# Mutating an antibody Fv against an ArnR1-like winged helix-turn-helix protein

The target is an ArnR1-like winged helix-turn-helix domain-containing protein: MVLNSSQKLIVYALSEFYNSLNQPLTEKPVHVRTSKITFIELLETAMIISAHKRALYKNIEFLEQQKYITYRNHMIAFTAKGLKELAKINKEIECYHALKQYFQTIEKPKRKLQTVMRE

The starting Fv, numbered sequentially along each chain: VH: QVQLVESGGGVVQPGRSLRLSCAASGFTLSDYVMHWVRQAPGKGLEWVAVMGFDESEKDYVDSVKGRFTISRDNSKNTLYLQMNRLRAEDTAVYYCARLNLFEPLSRERKPYYGKHVWGQGTTVTVSS VL: DIQMTQSPSSLSASVGDRVTITCRASQGISKFLGWYQQKPGKAPKRLIYAASRLASGVPSRFSGSGSGTEFTLTISSVQPEDFVTYYCLQYLTYPLTFGGGTKVEIK

A model of the two together, with the target as the first chain:
Amino acid sequence: MVLNSSQKLIVYALSEFYNSLNQPLTEKPVHVRTSKITFIELLETAMIISAHKRALYKNIEFLEQQKYITYRNHMIAFTAKGLKELAKINKEIECYHALKQYFQTIEKPKRKLQTVMRE
Amino acid sequence: QVQLVESGGGVVQPGRSLRLSCAASGFTLSDYVMHWVRQAPGKGLEWVAVMGFDESEKDYVDSVKGRFTISRDNSKNTLYLQMNRLRAEDTAVYYCARLNLFEPLSRERKPYYGKHVWGQGTTVTVSS
Amino acid sequence: DIQMTQSPSSLSASVGDRVTITCRASQGISKFLGWYQQKPGKAPKRLIYAASRLASGVPSRFSGSGSGTEFTLTISSVQPEDFVTYYCLQYLTYPLTFGGGTKVEIK
Repeated sequence: MVLNSSQKLIVYALSEFYNSLNQPLTEKPVHVRTSKITFIELLETAMIISAHKRALYKNIEFLEQQKYITYRNHMIAFTAKGLKELAKINKEIECYHALKQYFQTIEKPKRKLQTVMRE
Repeated sequence: QVQLVESGGGVVQPGRSLRLSCAASGFTLSDYVMHWVRQAPGKGLEWVAVMGFDESEKDYVDSVKGRFTISRDNSKNTLYLQMNRLRAEDTAVYYCARLNLFEPLSRERKPYYGKHVWGQGTTVTVSS
Repeated sequence: DIQMTQSPSSLSASVGDRVTITCRASQGISKFLGWYQQKPGKAPKRLIYAASRLASGVPSRFSGSGSGTEFTLTISSVQPEDFVTYYCLQYLTYPLTFGGGTKVEIK
């Protein structure tokens, strides 16, 4: 199953949330104590994905149902499947970053004002 | 103008029930995570309950679990706290709050990010 | 549950003094900490969110610092209206928990 853009952003946002807590990304959650309420409030406030709050809940439910994440005892964690998908997402980000860097190293021609070029 | 107004407090005997209301104006309650916070006389603040964006997403402080129920009526733009089997230790001023705990990233929402809203509170006294 | 230990429980200061209030979390909460001011008979007012970000309309004499488990609210030059009670709040995880409060009194 291929995740849509919103679902990918949710997976990525969870990884950045764990990074902000200095939490290792592992298959066995150790120290993240958060609820759907907290995570969805964070996503909604950041305006990362969707203007509709119900869409965030549905995407979280989908990620749980498809076993990319688990939610137990007030803890959210990546599964092995989730970590594999995160790795793909990070590679996509690296690709976009590399493209941006490539074109930043190419000097732009100076903009010509109103000049018509003649042979 | 954004405003929260609590009502429904009073003096009741232990074991009785009371329902608090929190009427919101100037914003739609279901667009925000909403909270109840209480303060016993001469004591500090204690968080009591949360209602998420989805009505099924609720949580409570342990001392009230099974006795208190948070709920929302979207047609009346009103948040409720049903308090059953009240005890003396439930005596407090109860505040309804939109805490807006996380900062927004978008420029469209940044003007609102620091704005939290508390009501003025409603007093519940549980005494023999 | 995350316990917040706030200290001191009270302090005395003169107008113009620098005041420092601390909160310690029983486990790491990153920067998910707020500071609130409460005047007698009134609802709390948020001063600081995200440990160090000043809330809208709050005077610049208030500042917050810290991350992880140790957090500080500083009032650089206490004014007459600042002799009230202050609370920290962790909001990483439910139940949300307040510190025990600090009453700032005039010396």

All structures and outcomes here are computed predictions, and none has been checked by experiment.

## Around target F17 and I37

Round 1 tries heavy K58→L / light F32→L. Relative to the starting design, the predicted interaction is neither stronger nor weaker. Heavy position 58 only grazes target I37 with either side chain. Light L32 rests against target F17 as the phenylalanine does, which suggests that a smaller hydrophobic residue can serve here. Neither mutation is kept.

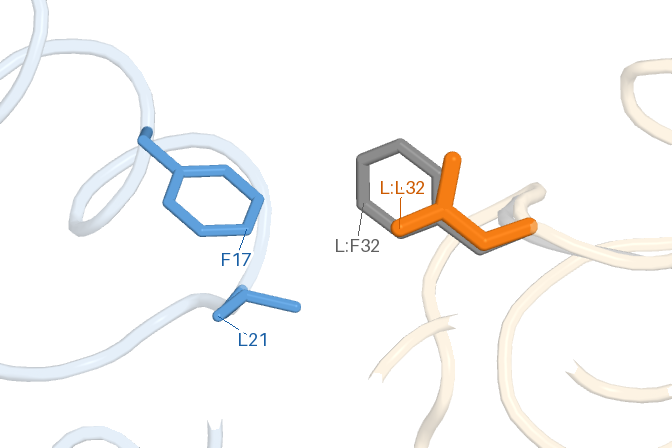
Light F32→L beside target F17 and L21, with the old side chain gray, the new one orange and target residues blue. Each close-up shows one of several predicted models, with close polar atoms joined by dashes; the description keeps to bonds found in a majority of the models.

Round 2, heavy V50→T / heavy L105→K, is predicted to reduce affinity. Heavy V50 normally lies against target I37, and heavy L105 against target A46. Both mutations bring polarity to nonpolar contacts, a plausible cost, but the variant cannot be placed reliably, so its own contacts are unknown.

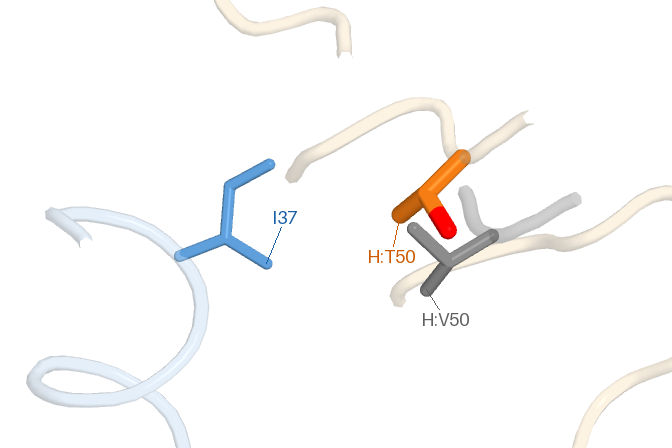
Heavy V50→T beside target I37.

## The heavy loops along target I37 to M47

After round 3's heavy F102→G / heavy S106→V / light Y91→H, the Fv is expected to bind more loosely. In the starting design, heavy F102 spans target E41, L42 and T45, heavy S106 meets target M47, and light Y91 brushes target T38. Glycine removes a broad ring and makes CDR-H3 more flexible, so it is a natural suspect, though three mutations and an uncertain pose leave the cause open.

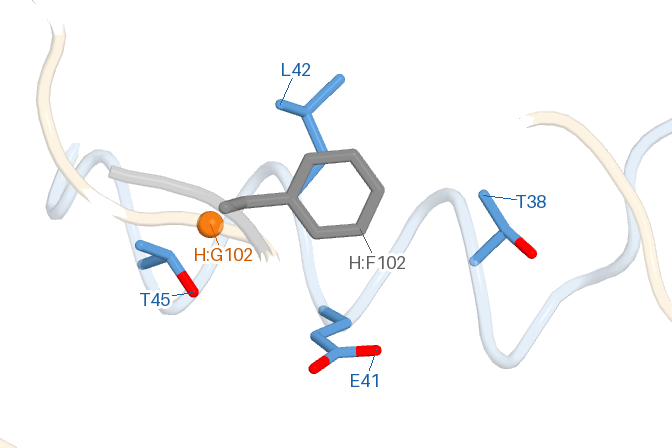
Heavy F102→G, laid onto the earlier design's pose, with target T38, E41, L42 and T45.

In round 4, heavy D54→M / heavy D59→L produces tighter predicted binding than the starting design. Both CDR-H2 sites trade a carboxylate for a hydrophobic side chain. Heavy M54 keeps the contact with target Y57, while heavy L59 settles against target I37 and H74, where the aspartate hardly reaches the histidine. Heavy Y113 also picks up target T45. Better nonpolar coverage probably helps, although neither mutation is tested alone. Both carry forward into the best design so far.

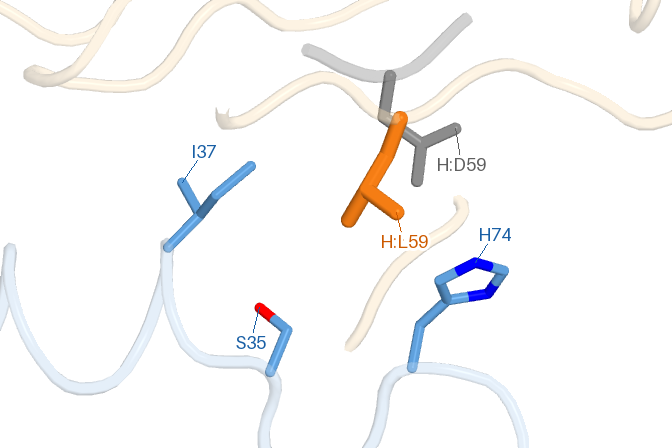
Heavy D59→L with target S35, I37 and H74.

Where round 5 makes heavy L105→M / heavy E108→S, predicted affinity is preserved. The methionine gives up leucine's contact with target A46, and heavy position 108 has no lasting partner before or after. Elsewhere, heavy D31 gains a backbone hydrogen bond to target K53, and heavy Y113 leaves target T45. These small changes may offset one another, and the pair is set aside.

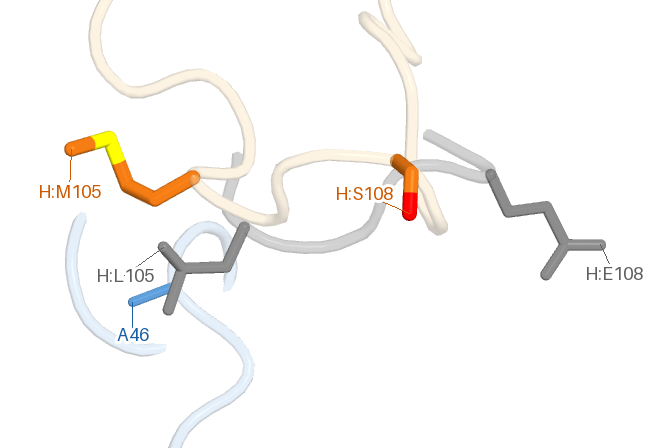
Heavy L105→M / heavy E108→S with target A46.

## Aromatic contacts across both chains

Round 6 tries heavy F53→M / heavy F102→L / heavy L105→P. Relative to the best design so far, the predicted interaction is far weaker. Beforehand, heavy F53 covers target I40, E41 and K53, heavy F102 covers target T38, E41, L42 and T45, and heavy L105 touches target A46. The variant has no dependable pose. Its replacements are all nonpolar, so the trouble may lie in losing two flat rings, or in proline's restriction of the CDR-H3 backbone.

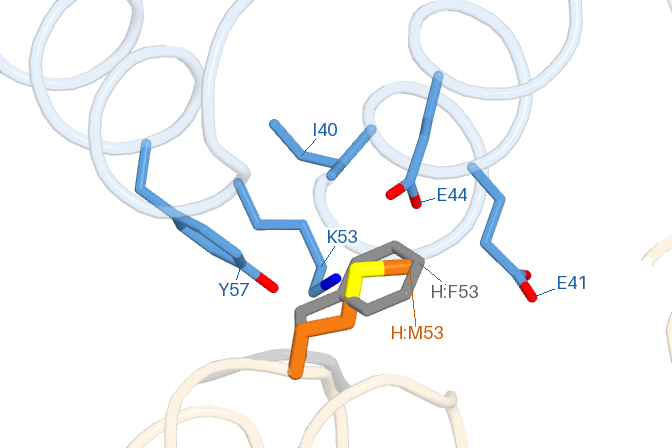
Heavy F53→M among target I40, E41, E44, K53 and Y57.

Round 7, heavy F53→M / heavy E57→L / heavy L59→V, is predicted to reduce affinity sharply. Besides removing the heavy F53 ring again, it takes away heavy E57, which lies against target K36, I37 and Y57 and forms a salt bridge with that lysine. Leucine cannot supply the charge, and valine at heavy 59 may be too short to span target I37 and H74. Without a trustworthy model of the complex, these explanations remain inferences.

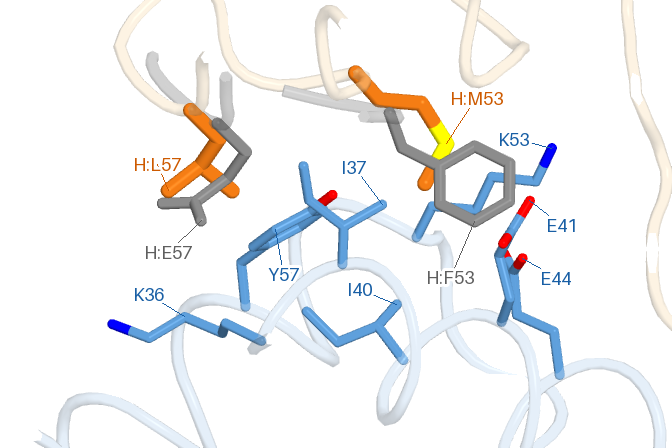
Heavy F53→M / heavy E57→L with target residues including K36, I37, I40, E41, K53 and Y57.

After round 8's heavy Y113→G / light L92→F / light Y94→S, the Fv is expected to bind far more loosely. The lost tyrosines, heavy Y113 and light Y94, rest on target T45 and I37 respectively. Light L92 fits among target F17, L21 and V32, where phenylalanine could be too bulky. Either lost packing or crowding might be responsible, but no clear binding pose emerges to distinguish them.

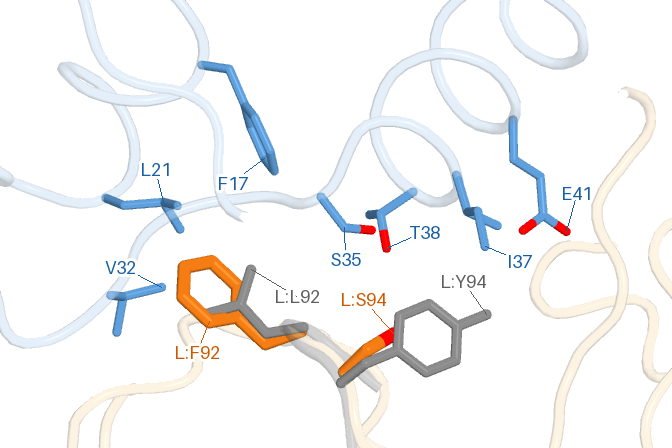
Light L92→F / light Y94→S, laid onto the earlier design's pose, with target residues including F17, L21, V32 and I37.

In round 9, heavy E57→V / heavy Y113→D / light F32→N produces much looser predicted binding than the best design so far. Valine cannot form the salt bridge to target K36, aspartate replaces the ring on target T45, and asparagine offers a polar amide where light F32 meets target F17 and L21. The new contacts are unresolved, and any of the three mutations could contribute.

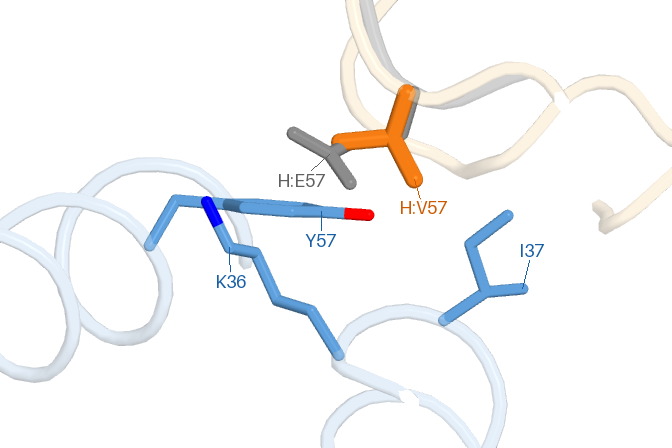
Heavy E57→V, laid onto the earlier design's pose, with target K36, I37 and Y57.

## CDR-H1 and CDR-H2 near target K53 and Y57

With round 10's heavy S30→V / heavy F53→Y / light G28→F, computed affinity holds about level. Heavy Y53 covers target I40, E41 and K53 just as phenylalanine does, suggesting room for a hydroxyl on this ring. Heavy V30 loses a marginal contact with target K53. Light position 28 goes from skimming target V32 to leaning on target L21, but the added contact brings no evident net gain. The mutations are not retained.

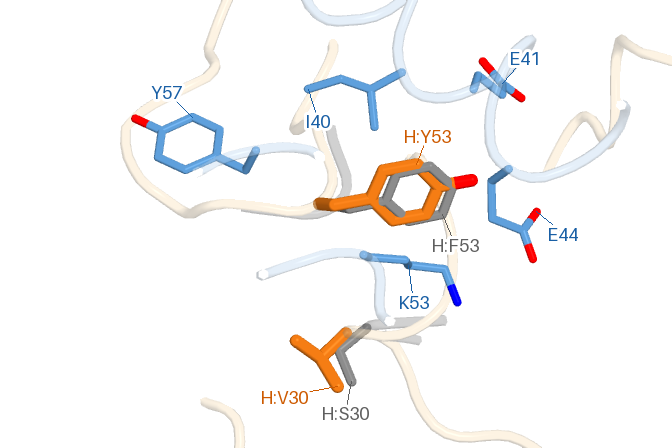
Heavy F53→Y / heavy S30→V with target I40, E41, E44, K53 and Y57.

Round 11 tries heavy S30→Y / heavy F53→D / light F32→G. Relative to the best design so far, the modelled interaction is far weaker. Aspartate at heavy 53 would put a negative charge near target E41, glycine strips the ring from target F17 and L21, and tyrosine adds bulk near target K53. Repulsion and lost packing are reasonable guesses, though the pose is too uncertain to confirm either.

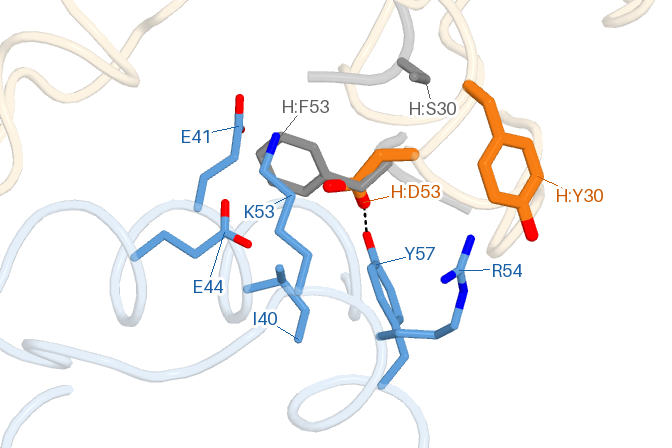
Heavy F53→D / heavy S30→Y with target I40, E41, E44, K53, R54 and Y57.

Round 12, heavy V33→Y / heavy M54→W / heavy L59→H, is classed by the prediction as affinity-reducing. Heavy Y33 keeps target I37 but loses target E41, and heavy W54 reaches target K58 as well as Y57. Heavy H59 hydrogen-bonds to target H74 but lets go of target I37.

The whole Fv shifts, perhaps to accommodate the larger rings. Heavy S30, D31 and F53 now engage target R54, while heavy D31 loses its salt bridge to target K53, heavy V50 leaves target I37, and heavy F53 leaves target I40. The new contacts apparently fail to repay those lost.

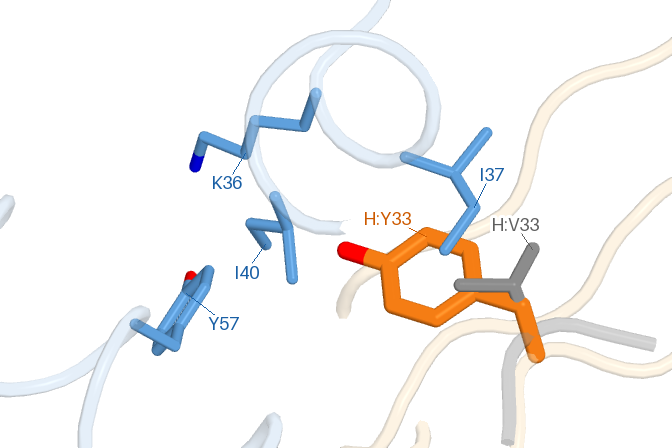
Heavy V33→Y, with the old binder laid onto the new pose, beside target K36, I37, I40 and Y57.

## Around target S35, T38 and E41

After round 13's heavy L105→M / light Y94→E, the Fv is expected to bind about as before. Light E94 exchanges tyrosine's packing against target I37 for hydrogen bonds to target S35 and T38, whose hydroxyls suit a carboxylate. Heavy M105 keeps target A46 and adds target I48, and heavy K110 gains a salt bridge to target E44. The cost of taking water away from glutamate may cancel these gains. The best design so far is unchanged.

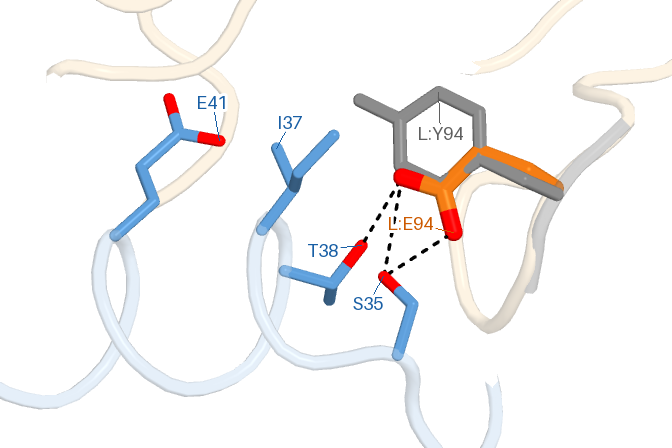
Light Y94→E with target S35, I37, T38 and E41.

In round 14, heavy V33→T / heavy M54→D / heavy L59→D produces looser predicted binding than the best design so far. Heavy T33 gains a hydrogen bond to target E41 but loses target I37. The aspartates undo round 4: heavy D54 still meets target Y57, heavy D59 drops target I37 and scarcely reaches target H74, and heavy Y113 leaves target T45. That reversal could explain the result by itself, so the threonine's effect is unclear.

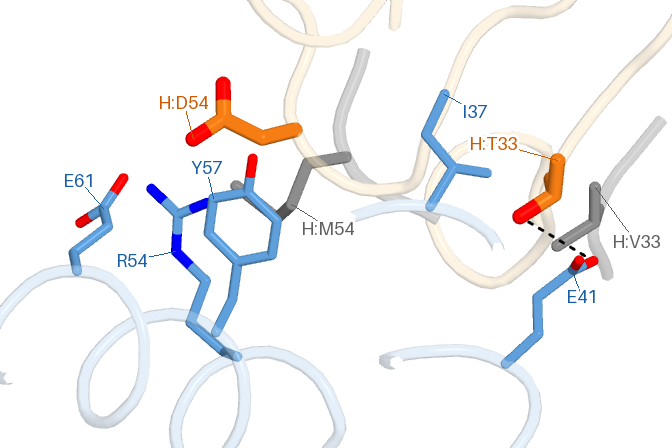
Heavy V33→T / heavy M54→D with target I37, E41, R54, Y57 and E61.

Where round 15 makes heavy L101→R / heavy L105→M / light Y94→E, predicted affinity climbs steeply. Heavy L101 only brushes target E41, whereas the longer, positively charged arginine forms a salt bridge with it, hydrogen-bonds to target T38 and lies against both. Light E94 again trades target I37 for hydrogen bonds to target S35 and T38. Heavy M105 touches target I48, and its backbone hydrogen-bonds to that of target A46. Heavy M54 also gains target K53, while light I2 and T93 gain target V32.

This variant differs from round 13 only by the arginine, so that mutation accounts for the advance, though it may need the other two. All three are kept.

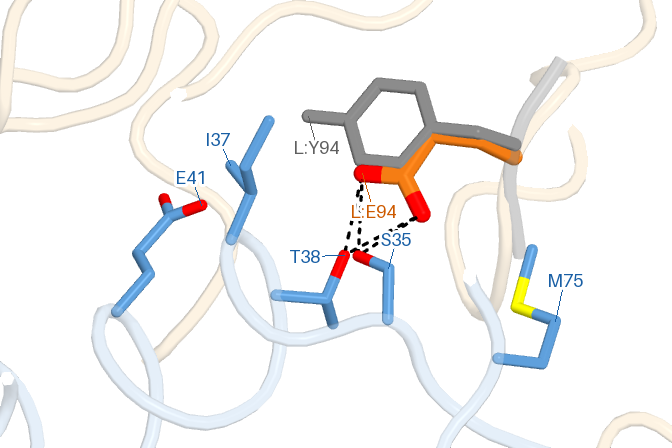
Light Y94→E with target S35, I37, T38, E41 and M75.

## The whole interface

The best design overall carries heavy D54→M / heavy D59→L / heavy L101→R / heavy L105→M / light Y94→E and is predicted, with a confidently modelled interface, to bind far more tightly than the start: VH: QVQLVESGGGVVQPGRSLRLSCAASGFTLSDYVMHWVRQAPGKGLEWVAVMGFMESEKLYVDSVKGRFTISRDNSKNTLYLQMNRLRAEDTAVYYCARLNRFEPMSRERKPYYGKHVWGQGTTVTVSS VL: DIQMTQSPSSLSASVGDRVTITCRASQGISKFLGWYQQKPGKAPKRLIYAASRLASGVPSRFSGSGSGTEFTLTISSVQPEDFVTYYCLQYLTEPLTFGGGTKVEIK

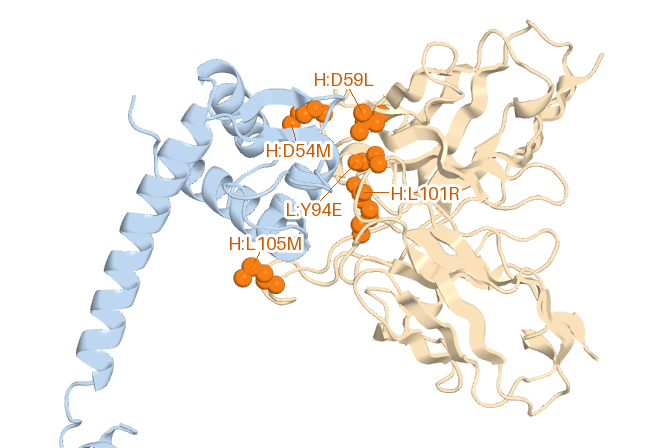
The final complex, with the target pale blue, the binder pale orange and side chains that differ from the start as orange spheres.

The predictions favor a polar network around target S35, T38 and E41, supplied by arginine at heavy 101 alongside glutamate at light 94. Nearby, they favor hydrophobic cover: heavy V33, V50 and L59 on target I37, and heavy M54 on target Y57. Heavy D31, E57 and K110 provide matching charges for target K53, K36 and E44 respectively.

The favored designs also keep rings at heavy 53 (phenylalanine or tyrosine), 102 and 113, leucine or methionine at heavy 105, and nonpolar side chains facing target F17: phenylalanine or leucine at light 32, and leucine at light 92. These preferences are tentative because the mutations come in groups. Within that limit, the predictions argue against replacing those contacts with glycine or small polar residues, removing the charge at heavy 57, and adding bulk at heavy 33 and 54 together.